Fitting a nanobody to a YARHG domain-containing protein

The nanobody in this tutorial covers a mostly helical surface, with neighbouring loops, on a YARHG domain-containing protein from a Gammaproteobacteria bacterium. All structures and outcomes here are computed predictions, not laboratory measurements.

Target sequence: MNIPISVSECEQIGRFHYLLASGHYNGDGQMTAVEKKEFFIDARHWFERAYVYGGSDFSRRYTKICEEHIAELNKKCRPAPALYAVQTNA

Starting binder: QVQLVESGGGLVQAGGSLRLSCAASGYQGSIYEMGWFRQAPGKEREGVAAMRLRRKRILYADSVKGRFTISRDKGKNTVYLQMDSLKPEDTATYYCAALSNRSSDEASVHWGQGTQVTVSS

The predicted pose of the binder on its target:
Amino acid sequence: MNIPISVSECEQIGRFHYLLASGHYNGDGQMTAVEKKEFFIDARHWFERAYVYGGSDFSRRYTKICEEHIAELNKKCRPAPALYAVQTNA
Amino acid sequence: QVQLVESGGGLVQAGGSLRLSCAASGYQGSIYEMGWFRQAPGKEREGVAAMRLRRKRILYADSVKGRFTISRDKGKNTVYLQMDSLKPEDTATYYCAALSNRSSDEASVHWGQGTQVTVSS
Repeated sequence: MNIPISVSECEQIGRFHYLLASGHYNGDGQMTAVEKKEFFIDARHWFERAYVYGGSDFSRRYTKICEEHIAELNKKCRPAPALYAVQTNA
Repeated sequence: QVQLVESGGGLVQAGGSLRLSCAASGYQGSIYEMGWFRQAPGKEREGVAAMRLRRKRILYADSVKGRFTISRDKGKNTVYLQMDSLKPEDTATYYCAALSNRSSDEASVHWGQGTQVTVSS
């Protein structure tokens, strides 16, 4: 199977987007929770590719860290769950 | 397939300025982000600046914030990196990158050939 870029490049791109999402590169702080989530999704995608093809423990760990951030941001980004989301109110 | 051509590198004194260009040609419809990375001899390639093309969100590495400005020529898929207040540690080969097919199994990065920036003390 031909990989279009190297494992190292996937990790570099993943790390860049992770830092973007973490606000490290975001100088004026105007990034919304939705935008942060998009960057974490991108980072997770690139880290997952690096892990699947390269087996790196670093990329495996950061895939999961990104998933945790995305899950937390999903709580923030959704409009307050409409009353209809209370179908889980068991 | 997209092709990227960087230009504008050169030799400049510390405190000086350079403007890099990255022109994208070929198929560009799936490109969602363009940015600049740099690599100094003996170091890993590191991200410098990026732009989300749809939302025009602009982001910088801490080391260049306030000195470098990324911008785009509407309609030409050309991005620029204005580099002001250059320091010797900015010396590196600068690479343009284009990311395509966001959130897809076919997601990929495309690199230019690089342009050398040398900042003398």

Residues are numbered sequentially along each chain, not by an antibody scheme. Each step modifies the best design so far.

1. Would L59I+R102V+S104A leave binding unaffected? The binder's Leu59 rests on target Leu20 and Phe39, its Arg102 engages target Glu38 and Asp42, and its Ser104 backbone hydrogen-bonds to target His45. No, predicted binding drops. Isoleucine trades target Phe39 for Phe16, and the other two positions lose steady contact. The missing salt bridge to Asp42 may contribute, but no substitution is tested alone.

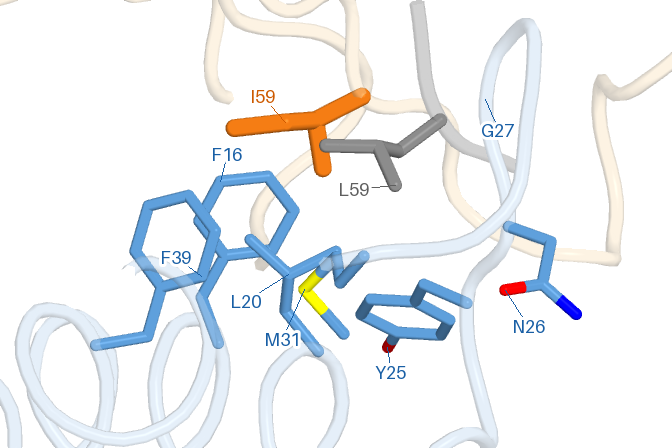
L59I near target Phe16, Leu20 and Phe39, with the old side chain gray, the new one orange and target residues blue. Each close-up shows one of several predicted models, with close polar atoms joined by dashes; some don't hold up in repeat predictions, and the text doesn't count them.

2. How does L99K, replacing a CDR3 leucine that lies against target Ile13, alter the interaction? The predicted interaction is greatly diminished. The binder can no longer be placed reliably, plausibly because burying a charge beside a hydrophobic side chain is costly.

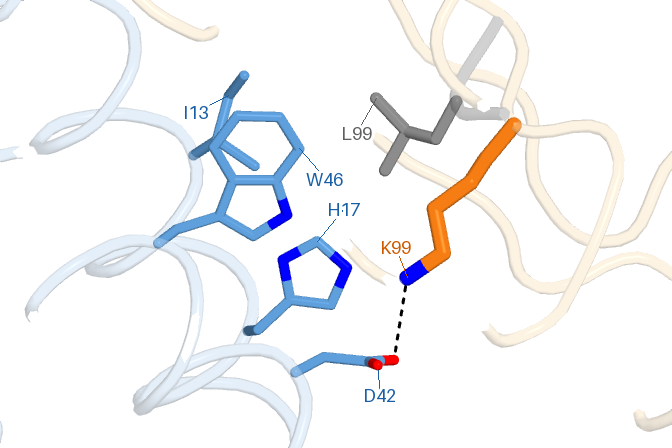
L99K beside target Ile13, His17, Asp42 and Trp46.

3. With S103D+A107G, would the binder hold on more firmly? Its Ser103 grazes target Ile41 and Asp42, while its Ala107 touches target His45 and bonds through its backbone to target Arg49. No, it is predicted to hold about as firmly, and the starting design stays. Aspartate finds no steady partner and glycine keeps the backbone bond, suggesting that neither old side chain adds much.

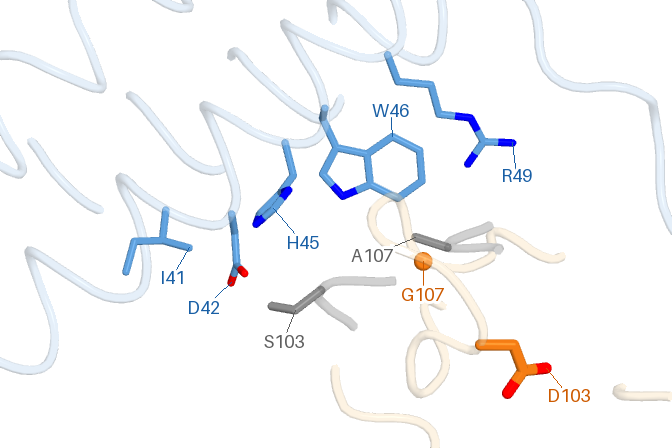
S103D+A107G with target Ile41, Asp42, His45 and Arg49.

4. After S104P, which replaces the serine whose backbone bonds to target His45, how well does the binder bind? Less well, the prediction says. Proline meets target His45, Trp46 and Arg49 and makes a backbone bond to Arg49, while binder Glu33 stops packing against target His17. These contacts do not readily explain the drop; the rigid ring may strain the loop.

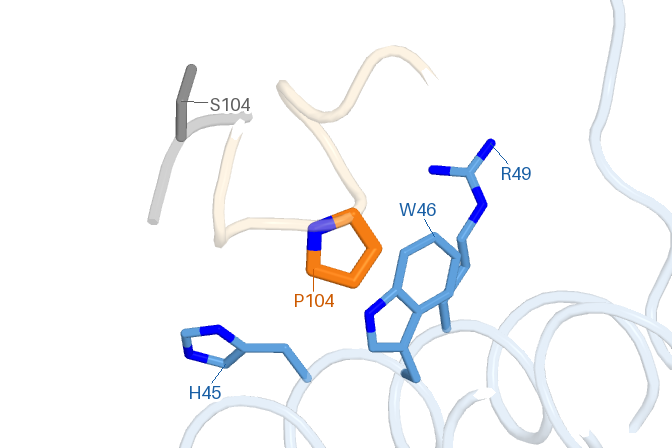
S104P in an overlay near target His45, Trp46 and Arg49.

5. Is there any binding benefit from A50R+S108A+V109G? The binder's Ala50 touches target Phe16, its Ser108 brushes target Trp46 and Arg49, and its Val109 sits against target Ile5 and Ile13. None, the combination is a predicted liability. Arginine reaches target Phe16, Leu20 and Phe39, alanine skims Trp46, and glycine exchanges packing for a backbone bond to Ile5. A charge among hydrophobic residues, or a looser CDR3, may outweigh the added contacts.

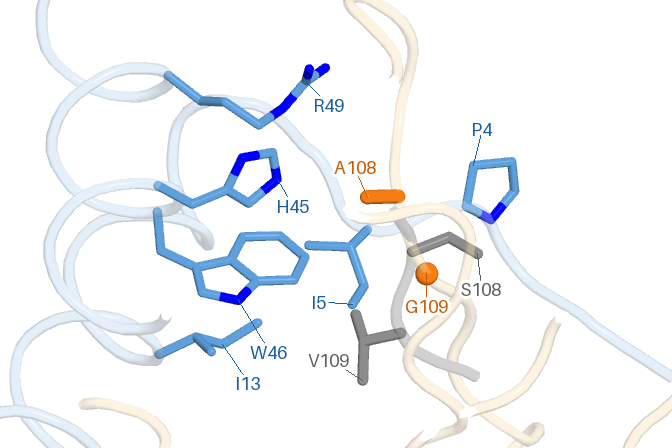
S108A+V109G near target Ile5, Ile13, Trp46 and Arg49.

6. Is it true that R52Q+R57S+R102K leaves binding unaffected? Binder Arg52 and Arg102 form salt bridges with target Asp42, and binder Arg57 forms one with target Glu35. No, predicted binding falls sharply. No dependable pose emerges, but removing two positive charges and changing the shape of a third probably spoils the match to this acidic helix.

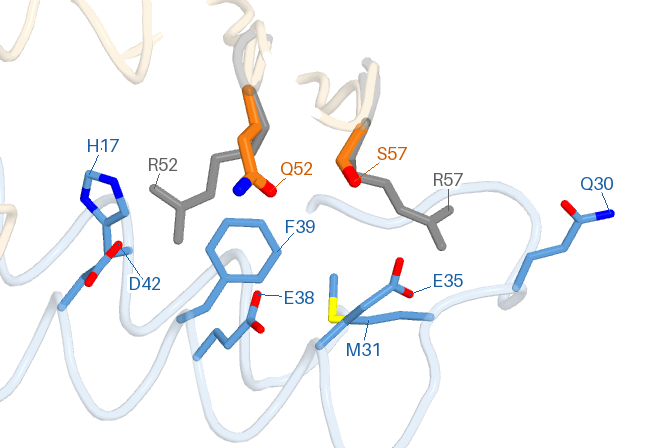
R52Q+R57S in an overlay with target Glu35, Glu38, Phe39 and Asp42.

7. How does L99P+R102N alter the interaction, given that the leucine touches target Ile13 and the arginine holds target Glu38 and Asp42? The modelled interaction is much diminished. The binder's placement becomes uncertain, so new contacts cannot be read. Proline may distort the base of CDR3, and neutral asparagine cannot form a salt bridge.

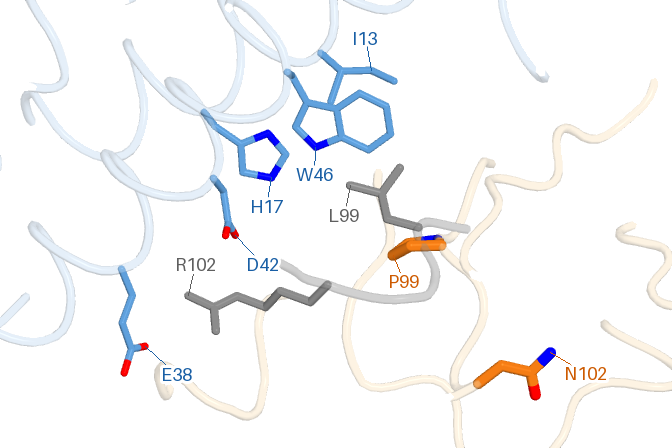
L99P+R102N in an overlay with target Ile13, Glu38 and Asp42.

8. Would the binder hold on more firmly with L99F, which replaces the leucine facing target Ile13? Yes, it is predicted to, and this becomes the best design so far. Phenylalanine keeps Ile13 and also reaches target His17 and Trp46. This lone substitution earns the credit, probably because the ring fills more space while remaining nonpolar.

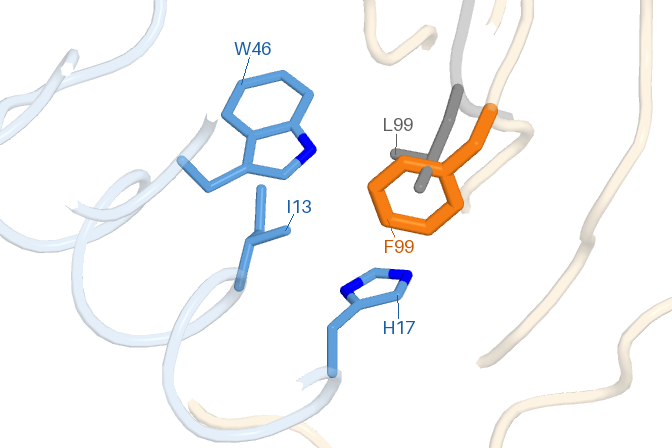
L99F among target Ile13, His17 and Trp46.

9. After L59V+F99N+S108L, how well does the binder bind? Its Leu59 now lies against target Phe16, Leu19, Leu20 and His24, its Phe99 against target Ile13, His17 and Trp46, and its Ser108 just reaches that tryptophan. It is expected to bind far less well. There is no trustworthy pose to inspect, though polar asparagine at position 99 is a reasonable suspect, given how lysine fares there.

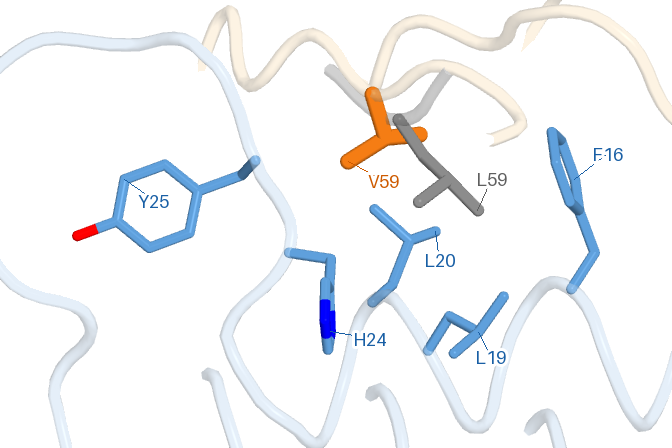
L59V in an overlay with target Phe16, Leu19, Leu20 and His24.

10. Does R57Y+R102E bring any binding benefit? Binder Arg57 bonds to the backbone of target Gly29 and Gln30 and pairs with target Glu35, while binder Arg102 pairs with target Glu38 and Asp42. None, it is a computed liability. Tyrosine hydrogen-bonds to Glu35 and touches target Phe39 but gives up the loop, and glutamate has no lasting contact. The acidic surface probably prefers the positive charges.

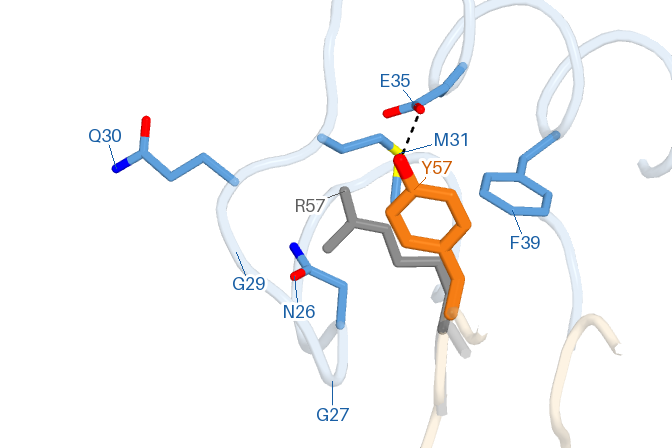
R57Y near target Gly29, Gln30, Glu35 and Phe39.

11. Would binding be unaffected by E33S+L59V? Binder Glu33 hydrogen-bonds to target His17, and binder Leu59 covers the patch around target Phe16 and Leu20. No, predicted binding drops steeply. Serine makes no steady contact, valine touches target Phe16, Leu20 and Tyr25, and binder Phe99 loses target Trp46. Shortening both side chains may leave the interface underfilled.

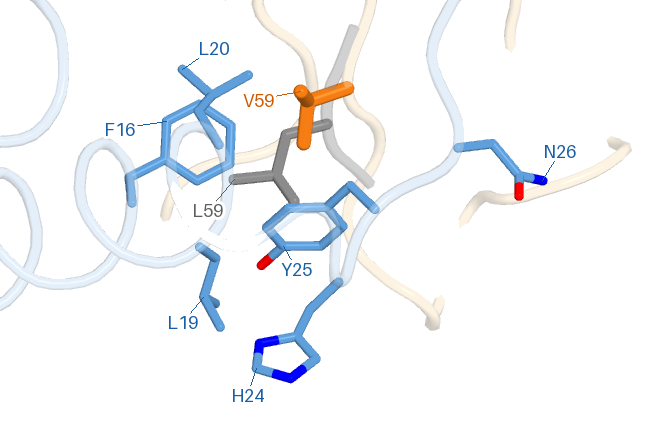
L59V beside target Phe16, Leu20, His24 and Tyr25.

12. How does R55T+A107Y alter the interaction? Binder Arg55 now forms a salt bridge with target Glu35, and binder Ala107 contacts target His45 and Arg49. The predicted interaction is enhanced, and both substitutions are carried forward. Threonine only grazes Glu35, but tyrosine lies against target Asp42, His45 and Trp46, hydrogen-bonds to Asp42 and keeps the backbone bond to Arg49. Its broad ring and polar tip probably more than repay the lost salt bridge.

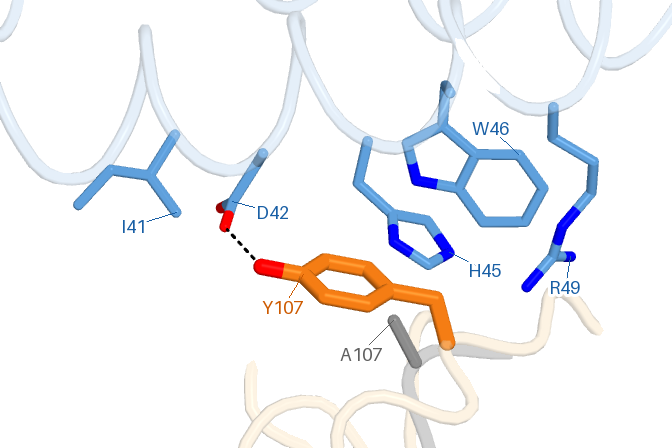
A107Y with target Asp42, His45, Trp46 and Arg49.

13. Given E33M+A50V+S108N, would the binder grip more firmly? Its Glu33 bonds to target His17 but sits near the like charge of target Asp42, its Ala50 touches target Phe16, and its Ser108 skims target Trp46. Yes, the modelled grip is firmer, and all three join the best design so far. Methionine packs against target His17, Leu20 and Phe39, valine covers Phe16 and Leu20, and asparagine stays peripheral. Binder Tyr32 also gains hydrogen bonds to His17 and Trp46. Fuller hydrophobic packing and less repulsion are likely reasons, though their shares cannot be separated.

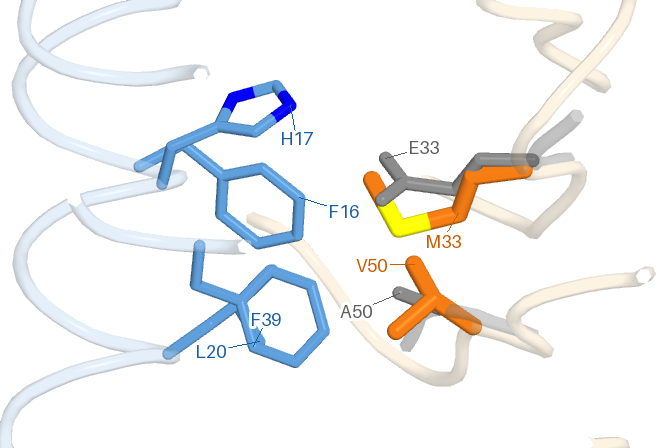
E33M+A50V among target Phe16, His17, Leu20 and Phe39.

14. How well does the binder bind after I58T+S104D+Y107L? Its Ile58 brushes the target loop around Asp28, its Ser104 now has no steady partner, and its Tyr107 engages target Asp42, His45, Trp46 and Arg49. Less well than before, by prediction. Threonine gains a hydrogen bond to Asp28 and aspartate remains unpaired, while leucine keeps the tyrosine's partners except Asp42. Losing the ring and its hydroxyl is a plausible cause.

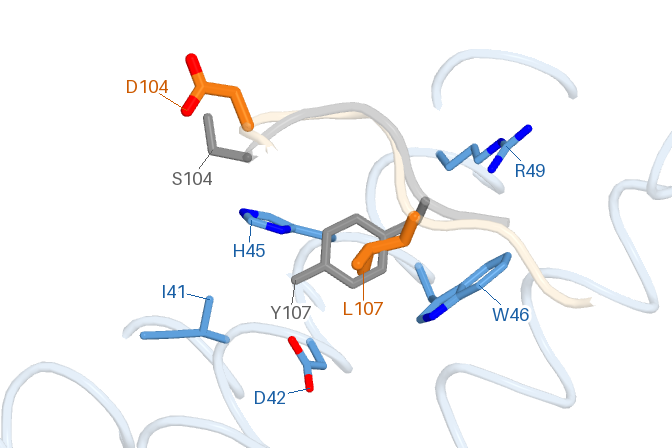
S104D+Y107L near target Asp42, His45, Trp46 and Arg49.

15. Is there any binding benefit from Y107A, replacing the tyrosine that spans target Asp42, His45, Trp46 and Arg49? None, it is a large predicted liability. Alanine touches only Trp46, and even the backbone bond to Arg49 disappears. This isolates the tyrosine's importance and supports it as the source of the gain in step 12.

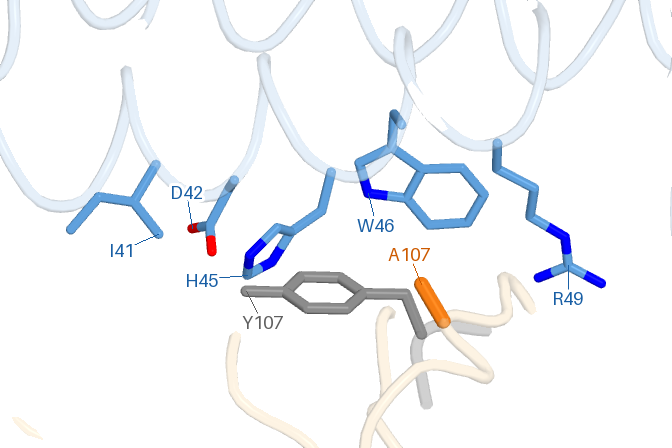
Y107A beside target Asp42, His45, Trp46 and Arg49.

16. Is it true that D105G+V109S leaves binding unaffected? Binder Asp105 only just meets target His45, and binder Val109 rests on target Ile13 and Trp46. Yes, predicted binding is essentially unaffected, and the pair is not kept. Glycine has no steady contact, and serine retains Trp46 alone, so the valine's contact with Ile13 appears dispensable here.

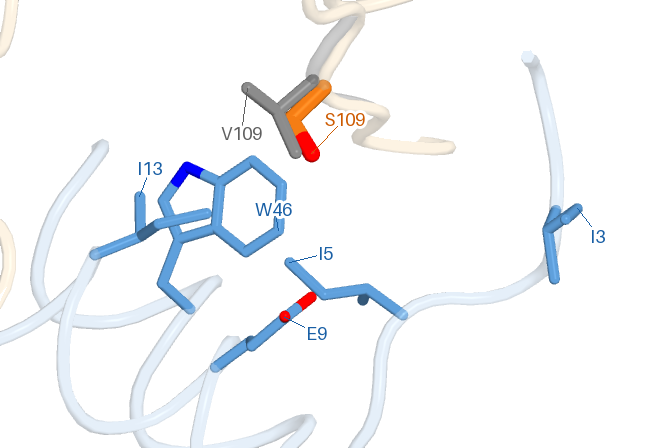
V109S near target Ile5, Ile13 and Trp46.

17. How does Y32G+Y107I alter the interaction? Binder Tyr32 hydrogen-bonds to target His17 and Trp46, while binder Tyr107 bonds to target Asp42 and leans on target His45 and Trp46. The computed interaction is diminished, so neither substitution is kept. Glycine loses steady contact and isoleucine merely brushes target Arg49. Removing both rings probably costs packing as well as hydrogen bonds, though the share due to Tyr32 is unknown.

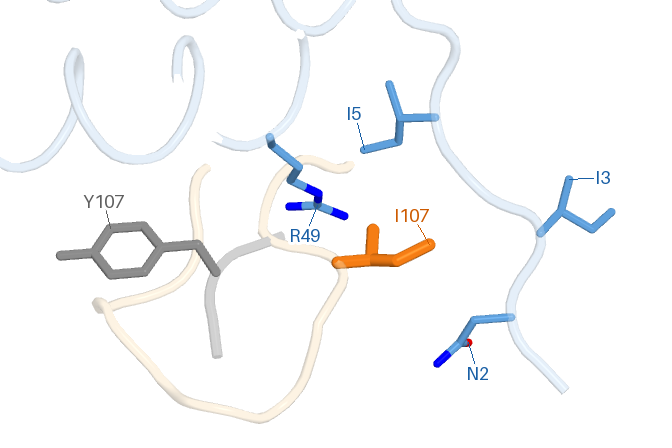
Y107I in an overlay with target Asn2, Ile3, Ile5 and Arg49.

The best design overall comes from step 13. It carries E33M+A50V+R55T+L99F+A107Y+S108N and is predicted to bind far better than the start, with a confidently modelled interface.

Final binder: QVQLVESGGGLVQAGGSLRLSCAASGYQGSIYMMGWFRQAPGKEREGVAVMRLRTKRILYADSVKGRFTISRDKGKNTVYLQMDSLKPEDTATYYCAAFSNRSSDEYNVHWGQGTQVTVSS

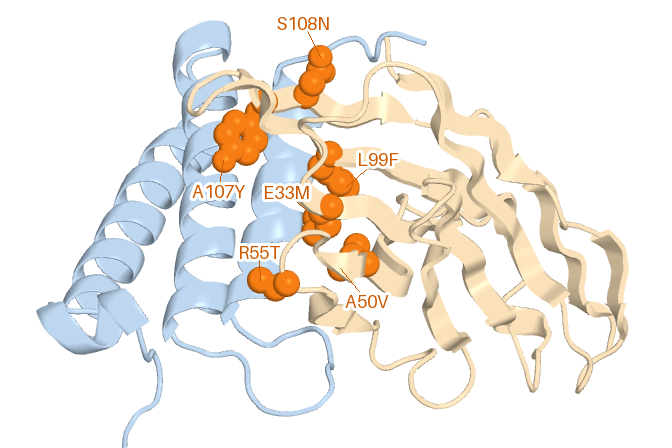
The final complex, with the target pale blue, the binder pale orange and side chains that differ from the start as orange spheres.

The predictions favor aromatic side chains at two CDR3 positions, each supported by a single substitution: phenylalanine at 99 against target Ile13 and His17, and tyrosine at 107 against target Asp42, His45 and Trp46. On the less direct evidence of combined substitutions, they favor nonpolar binder residues Met33, Val50 and Leu59 over the patch formed by target Phe16, Leu20 and Phe39, with binder Tyr32 supplying hydrogen bonds nearby. They also favor positive charge facing target Glu35, Glu38 and Asp42, supplied by binder Arg52, Arg54 and Arg57. Binder Arg102 seems worth keeping too, since every step that replaces it fares worse, although it is not among the final design's main contacts.

Binder positions 103, 105 and 109 look more tolerant, and the arginine at 55 can be spared. The changes to avoid, by these predictions, are polar or charged residues at 99, proline at 104 and smaller replacements for the tyrosine at 107, and probably also arginine at 50, shortening 33 and 59 together, and stripping several arginines from opposite the acidic helix.